Walking an antibody across a HAD family hydrolase, one variant at a time

Target, a HAD family hydrolase from Chloroflexota: MIKNPRYPVVLFDWGDTVMYDDPTSTVPMVDWPSVRVVEGVADLLTYLKDSGRQMIIATSATVSDEDQVRAALRRAGIDSYFSKIYCFKNTGISKSEAYYRHILKDLNIPASDVLMVGDSFPRDVQAANMAGIYAVWFSEVSDETLKGKLYTTVHSMQELQALFKSWDKK
Starting antibody, heavy chain (HC) and light chain (LC) variable domains: VH: EVQLVQSGAEVKKPGASVKVSCEASGYTSTRGPINWVRQATGQGPEWMGWMMLKRDRAGYAQKFQGRVTLTGDTSISTAYMELSSLRSEDTAVYYCARLLNGKGPGGYYGDSLWGRGTLVTVSS VL: DIVMTQSPSILSASVGDRVTITCRASQTIDDDLAWYQQKPAEAPKLLIYKASSLQSGVPSRFSGSGSGTEFTLTISSLQPDDFGIYYCQQYYKYPWNFGQGTKVEIK

The predicted pose of the binder on its target:
Amino acid sequence: MIKNPRYPVVLFDWGDTVMYDDPTSTVPMVDWPSVRVVEGVADLLTYLKDSGRQMIIATSATVSDEDQVRAALRRAGIDSYFSKIYCFKNTGISKSEAYYRHILKDLNIPASDVLMVGDSFPRDVQAANMAGIYAVWFSEVSDETLKGKLYTTVHSMQELQALFKSWDKK
Amino acid sequence: EVQLVQSGAEVKKPGASVKVSCEASGYTSTRGPINWVRQATGQGPEWMGWMMLKRDRAGYAQKFQGRVTLTGDTSISTAYMELSSLRSEDTAVYYCARLLNGKGPGGYYGDSLWGRGTLVTVSS
Amino acid sequence: DIVMTQSPSILSASVGDRVTITCRASQTIDDDLAWYQQKPAEAPKLLIYKASSLQSGVPSRFSGSGSGTEFTLTISSLQPDDFGIYYCQQYYKYPWNFGQGTKVEIK
């Protein structure tokens, strides 16, 4: 366990960040024939848990409610890593600055304690940055190495784990 | 200057496979996947999938999963599209292309780069 | 999949006419919409990106508008070189679907 880790609260997008999405489906992921975890996510979640960090799902999913998201995570054996799930059905808010400010208010924590991981630059990086939340753009489909004041880019969960490890070394 | 150079036209029989190459000549700092798009005569373009050469990763349109394999060779900056179990309906021009991406900032700066196309004719 | 539907399918017009083509998305795509022109035996050529931004080298008679689910391409004064097929394409979410096309032909 890391004493006072940088970004003690980590928000994860769900689709194409933690679990692979199927944009053609109108059925909740829990009811699919099979579910798939993004490569390297399980190892990352173990590392973050052992570091004492809180992990939370922050999704814009509209087909699945909170219980269905949790059940899908359970099918993949990773539900116990996530202490909370924010989705459209339990917030009433689509991903935007307001969505992330709602999460900060509900958790009663400063934006400086939070990091957001997601695959959509507008919804997971820009919107989080507008709320003062540091973001990691998880882009498997790009070689872009973009970095800004409140964000950086990784192309694999192994790169993300290395980033947390580098912060934890000090 | 970046160019996408495709292999030549192919004539195939039903049941065969075809492999089309796409070389990104001049490609040194351009980033993003190589997309594959096909177009049958009188039809709109149809996106097939993408290939990230540097990550050796591909994504597929659901319609083509199981019949298309996208691969690449980073040492020669070349992407490949292989389509198996060919049918007459697969007769089309096959393009490799860089396309805009809404999940990135600025959508690749208006980056739209298309190969000249490879005609694949499937006939008995 | 995000379905892109163009109208009309065929548009007959004369040189000098103002031409408008509509593209509808089955769900919001914000402004992640491109317009292409395709001539016979050629690859599609990008005209408009981000719904309204004119690509470099494209004549100013081309313009785009719209956001969310409704988009238009306008040619203010049709020229002989503008006859061909026009496609919209969304790049909001994979798969990168195209519209079925609008053929602009001489009247």

Every structure and every effect on binding described here is computed by a prediction model, not measured in a laboratory. Residues are numbered sequentially along each chain.

The target site is built mostly from loops. It is rich in acids (Asp16, Asp21, Asp22, Asp119, Glu140, Asp143), with nonpolar or aromatic surface at Phe121, Pro122, Trp137, Val141 and Leu146, and bases at Arg36 and Arg123. The starting antibody has no reliable predicted placement on the target, so its contacts cannot be described. It serves as the first baseline.

The first variant carries the HC substitution G104L, in CDR-H3. The G104L variant's engagement with the target likely intensifies, by a large margin, and it becomes the baseline. Leu104 now packs against target Trp137. A plausible reason is that leucine offers this aromatic residue a nonpolar side chain, which glycine lacks.

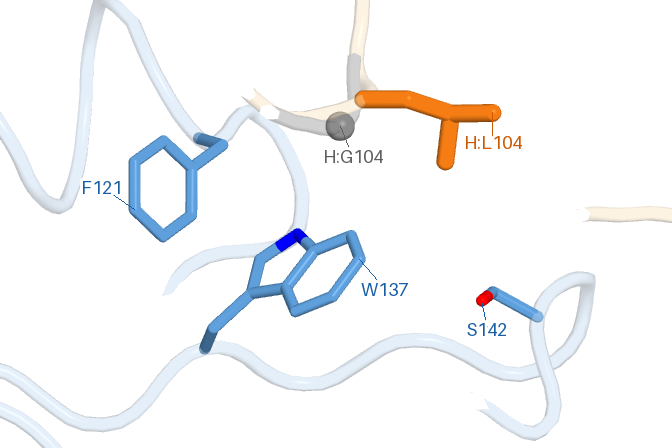
HC G104L with target Phe121, Trp137 and Ser142; the old side chain is gray, the new one orange and the target's residues blue. The close-ups each come from a single predicted structure, whose polar contacts are dashed; the discussion ignores those that don't recur across predictions.

Next comes HC K54E, in CDR-H2, where Lys54 packs against target Asp143. The binder is changed by K54E, and what follows for predicted binding is enhancement, so Glu54 is carried forward. Glu54 itself has no lasting contact. The pose shifts instead: HC Arg31 now packs on target Val141 and hydrogen-bonds to the backbone of Glu140 and Ser142, while HC Met52 loses Ser142 and HC Arg55 loses His155. Any benefit is therefore probably indirect.

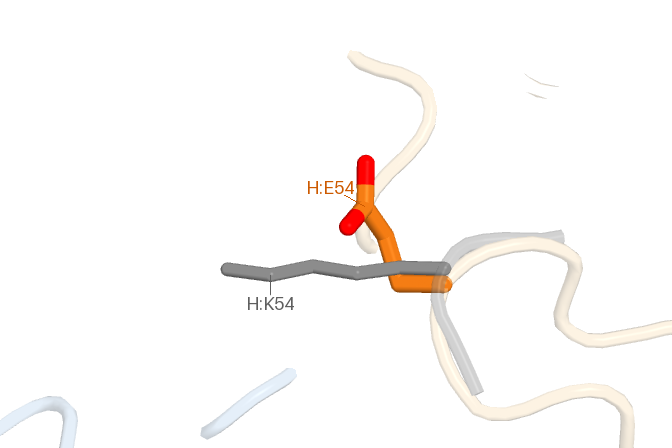
HC K54E, with the old binder laid onto the new pose; no target residue is close enough to be drawn.

A triple variant combines HC K103A (CDR-H3) with LC D32K (CDR-L1) and LC Y92V (CDR-L3). Lys103 forms salt bridges with target Asp16 and Asp119, packs on Asp119 and Ser120, and shares a backbone-to-backbone hydrogen bond with Phe121. LC Asp32 and Tyr92 only graze Arg123. If this trio is tested, it should come out far behind the running best, so the baseline stands. Ala103 keeps the backbone bond and the Ser120 packing but not the salt bridges; both light-chain contacts vanish, and HC Arg31 loses its contacts at 140 to 142, while HC Arg55 gains packing on Glu140. Losing a positive charge between two acids is a likely contributor, though the three substitutions are not separated.

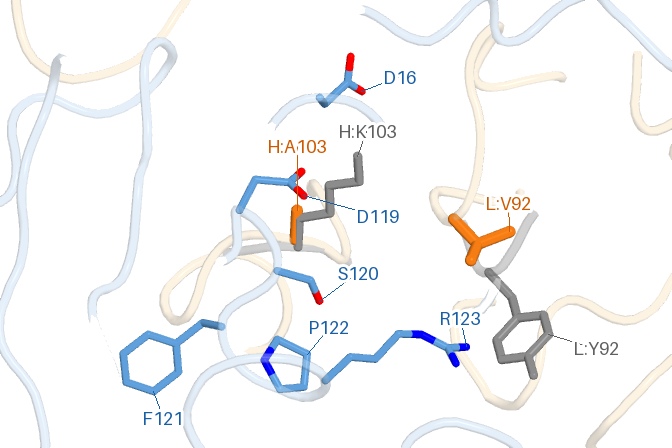
HC K103A and LC Y92V with target Asp16, Asp119, Ser120, Phe121, Pro122 and Arg123.

HC A58T alters a CDR-H2 residue with no lasting target contact. It seems that A58T, when placed in the running best, is inconsequential for predicted binding, and the baseline is kept. Thr58 makes no lasting contact either. HC Arg31 loses its bond to the Glu140 backbone, apparently at little cost.

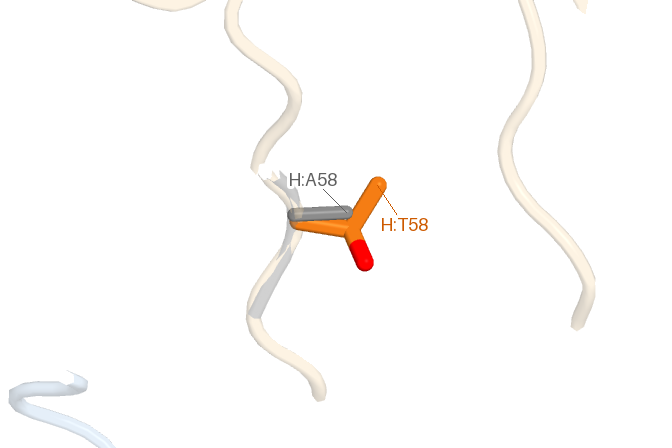
HC A58T; no target residue is close enough to be drawn.

HC R57I is also in CDR-H2. The side chain of Arg57 forms a salt bridge with target Asp16, hydrogen-bonds to the backbone of Asp21 and packs on Tyr20, despite sitting near the like-charged Arg36. Predicted affinity for the R57I variant goes down sharply, and Arg57 stays. Ile57 merely brushes Arg36, and HC Arg55 loses its hydrogen bond to Tyr20. Isoleucine has no charge with which to answer Asp16, which probably explains much of the loss.

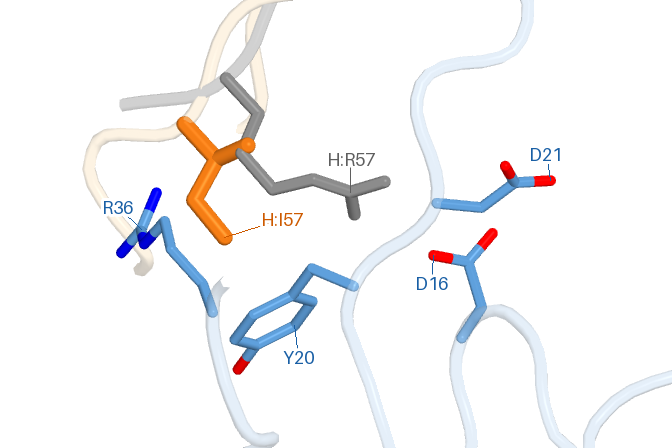
HC R57I with target Asp16, Tyr20, Asp21 and Arg36.

Another triple variant joins HC G32Q (CDR-H1) with G102P and L104G (both CDR-H3). Gly32 lies lightly against target Val141 and Gly102 against Pro122, while Leu104 packs on Trp137. The triple variant's predicted engagement with the target likely remains steady, so the baseline is unchanged. Gln32 grazes Val141 and Asp143, Pro102 still grazes Pro122, and Gly104 keeps only light contact with Phe121, Pro122 and Trp137. HC Tyr109 gains packing on Ser142 as HC Arg31 loses Val141. The other changes may offset the loss of leucine, but the combination cannot show which.

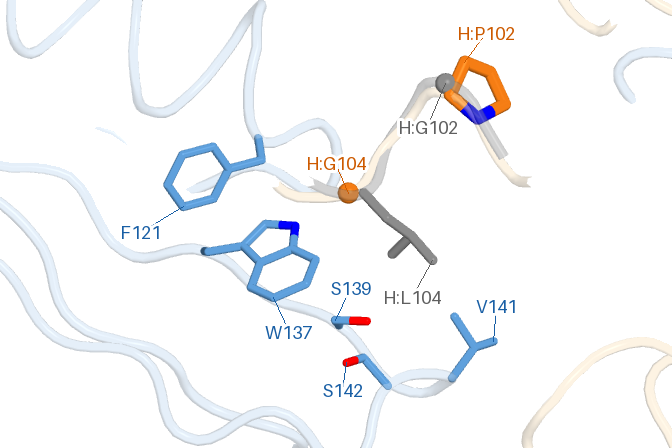
HC L104G and G102P with target Phe121, Trp137, Ser139, Val141 and Ser142.

LC Y92Q returns to CDR-L3, where Tyr92 grazes target Arg123. The binder is changed by Y92Q, and what follows for predicted binding is impairment; Tyr92 is retained. Gln92 grazes Arg123 just as before. Elsewhere, HC Arg31 trades its contacts at 140 to 142 for packing on Asp143, and HC Arg55 packs on Glu140. Loss of the aromatic ring may matter, but the direct contacts do not explain the result.

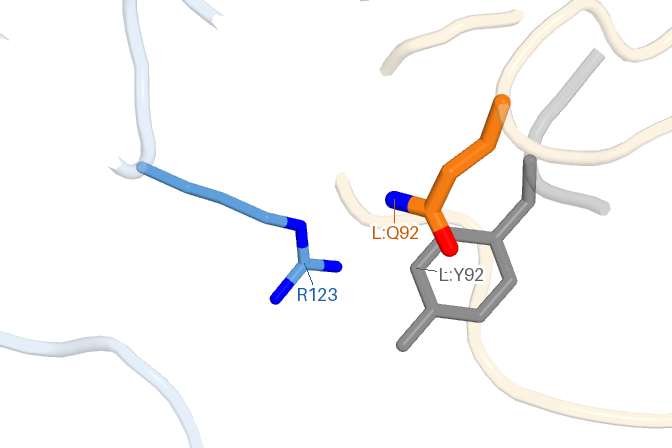
LC Y92Q with target Arg123.

The next variant combines HC G59R (CDR-H2) with P105L and Y108R (CDR-H3). Gly59 lies near target Asp22 and Thr24, Pro105 packs on Phe121, Trp137 and Leu146, and Tyr108 packs on Glu144. If the three are tested together, they should come out behind the running best, which remains in place. Arg59 gains a salt bridge with Asp16, but Leu105 keeps only Phe121 and Arg108 has no lasting contact. The pose also shifts: HC Trp50 packs on Val141, while HC Arg31 loses its contacts at 140 to 142. The new charge pair evidently does not make up for the combined losses.

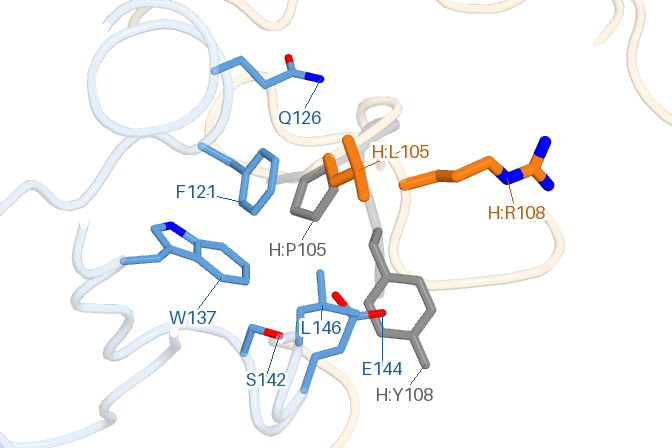
HC P105L and Y108R with target Phe121, Gln126, Trp137, Ser142, Glu144 and Leu146.

HC E54L revisits CDR-H2, where Glu54 has no lasting contact. It seems that E54L, when placed in the running best, is favorable to predicted binding, and Leu54 joins the baseline. It packs on target Glu140, although HC Arg31 loses its bond to the Ser142 backbone. Leucine probably suits this acidic stretch better because it carries no negative charge to be repelled.

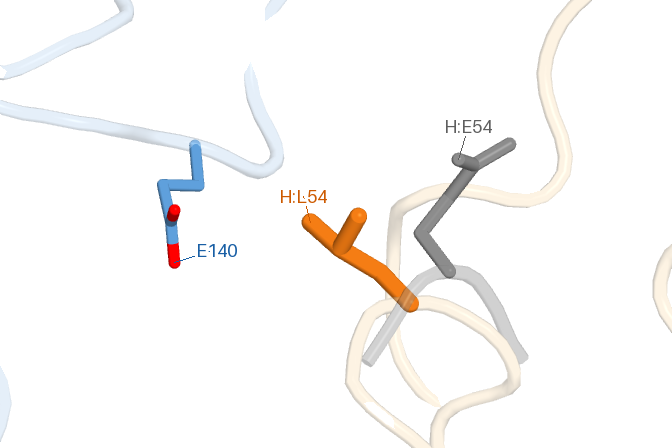
HC E54L with target Glu140.

HC S112I changes a CDR-H3 residue that has no lasting target contact. Predicted affinity for the S112I variant goes down, by a large margin, and Ser112 is kept. The variant has no reliable predicted placement, so contacts cannot explain the drop. A bulkier, nonpolar side chain may disturb the loop.

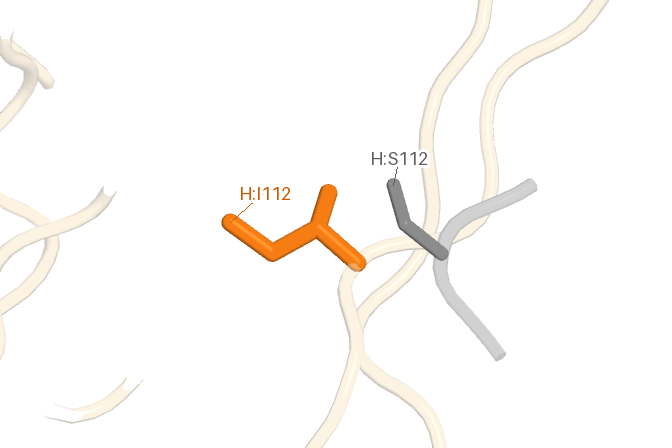
HC S112I, with the variant laid onto the earlier design's pose; no target residue is close enough to be drawn.

A further triple variant brings together HC M52D (CDR-H2), HC N101D (CDR-H3) and LC W96R (CDR-L3). Met52 packs on target Val141; the other two have no lasting contact. This variant's predicted engagement with the target likely intensifies, and all three substitutions enter the baseline. Yet none of the new residues has a lasting contact, and HC Arg55 loses contacts with Tyr20 and Glu39. The contacts do not explain the gain, nor show which substitution brings it.

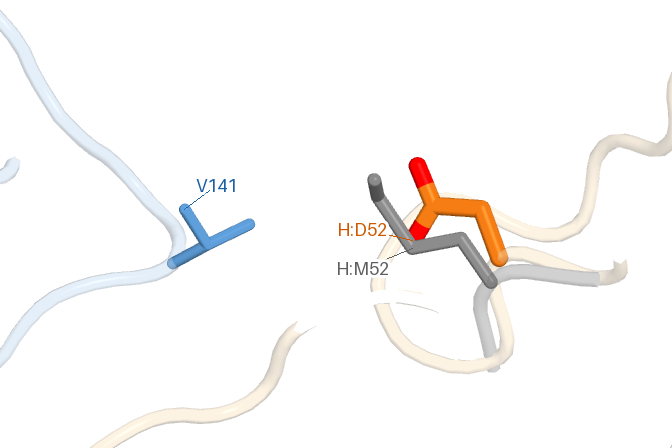
HC M52D with target Val141.

LC Y94V is in CDR-L3, where Tyr94 packs on target Pro23 and Thr24. The binder is changed by Y94V, with no net effect on predicted binding, so Tyr94 stays. Val94 still packs on Pro23, and that remaining nonpolar contact may be enough.

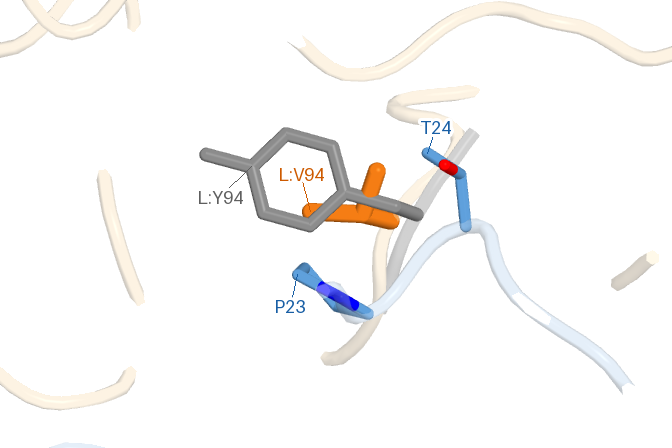
LC Y94V with target Pro23 and Thr24.

HC G102P now appears alone. Gly102, in CDR-H3, grazes target Pro122 and Arg123. If G102P is tested, it should come out level with the running best, by prediction, and the baseline holds. Pro102 still grazes Pro122; so slight a contact probably leaves little to gain or lose.

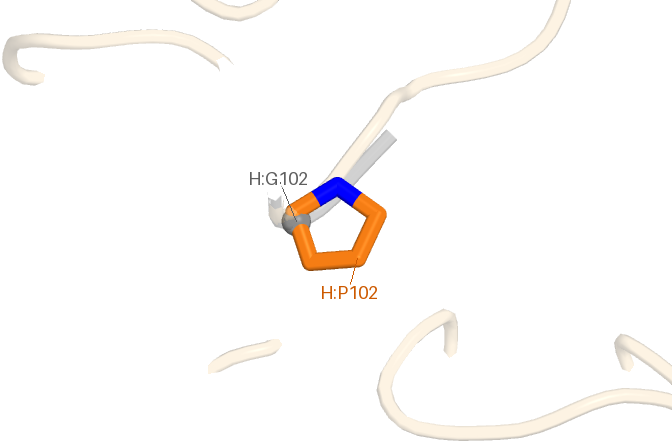
HC G102P; no target residue is close enough to be drawn.

HC R31D reverses a charge in CDR-H1, where Arg31 forms a salt bridge with target Asp143. It seems that R31D, when placed in the running best, is strongly unfavorable to predicted binding, and Arg31 stays. Asp31 only grazes Val141; HC Thr30 picks up packing on Asp143, but HC Leu54 loses Glu140. An acid facing an acidic patch likely meets repulsion where arginine found attraction.

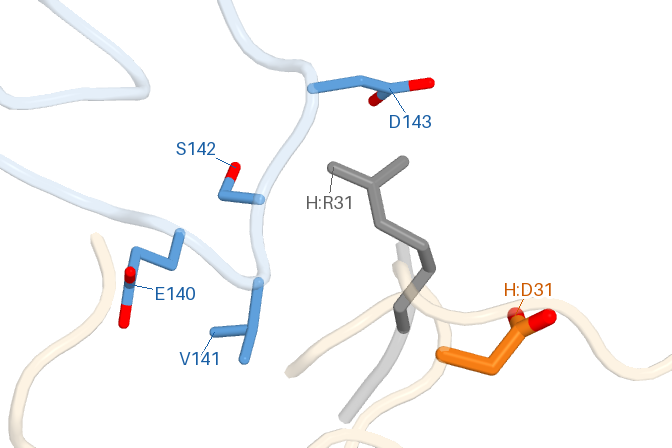
HC R31D with target Glu140, Val141, Ser142 and Asp143.

The overall best is therefore the baseline holding HC G104L, K54L (reached through glutamate), M52D and N101D, with LC W96R. It is predicted to bind far better than the start, with a confident interface.

Best design, heavy and light chains: VH: EVQLVQSGAEVKKPGASVKVSCEASGYTSTRGPINWVRQATGQGPEWMGWMDLLRDRAGYAQKFQGRVTLTGDTSISTAYMELSSLRSEDTAVYYCARLLDGKLPGGYYGDSLWGRGTLVTVSS VL: DIVMTQSPSILSASVGDRVTITCRASQTIDDDLAWYQQKPAEAPKLLIYKASSLQSGVPSRFSGSGSGTEFTLTISSLQPDDFGIYYCQQYYKYPRNFGQGTKVEIK

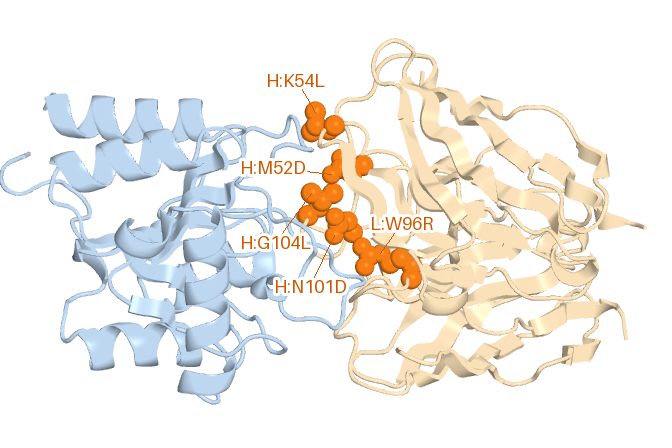
The whole final complex, target pale blue and binder pale orange, with side chains that differ from the start as orange spheres.

For this target, the predictions favor a binder that meets acids with bases. HC Arg57 and Lys103 converge on Asp16, with Lys103 also reaching Asp119, and HC Arg31 pairs with Asp143. Removing the charge at 57, or reversing it at 31, is predicted to be very costly; the case for Lys103 is strong but comes from a combined variant. HC position 54 favors an uncharged, nonpolar side chain beside Glu140. Around Trp137, Phe121 and Leu146, HC Leu104 and Pro105 supply nonpolar packing, though glycine at 104 is tolerated in one combination, and Pro105 is tested only alongside other changes. LC position 94 accepts tyrosine or valine against Pro23, whereas LC Tyr92 is better kept. What to avoid is an acid at HC 31, a nonpolar replacement at HC 57, and bulk at HC 112, which appears to matter without touching the target.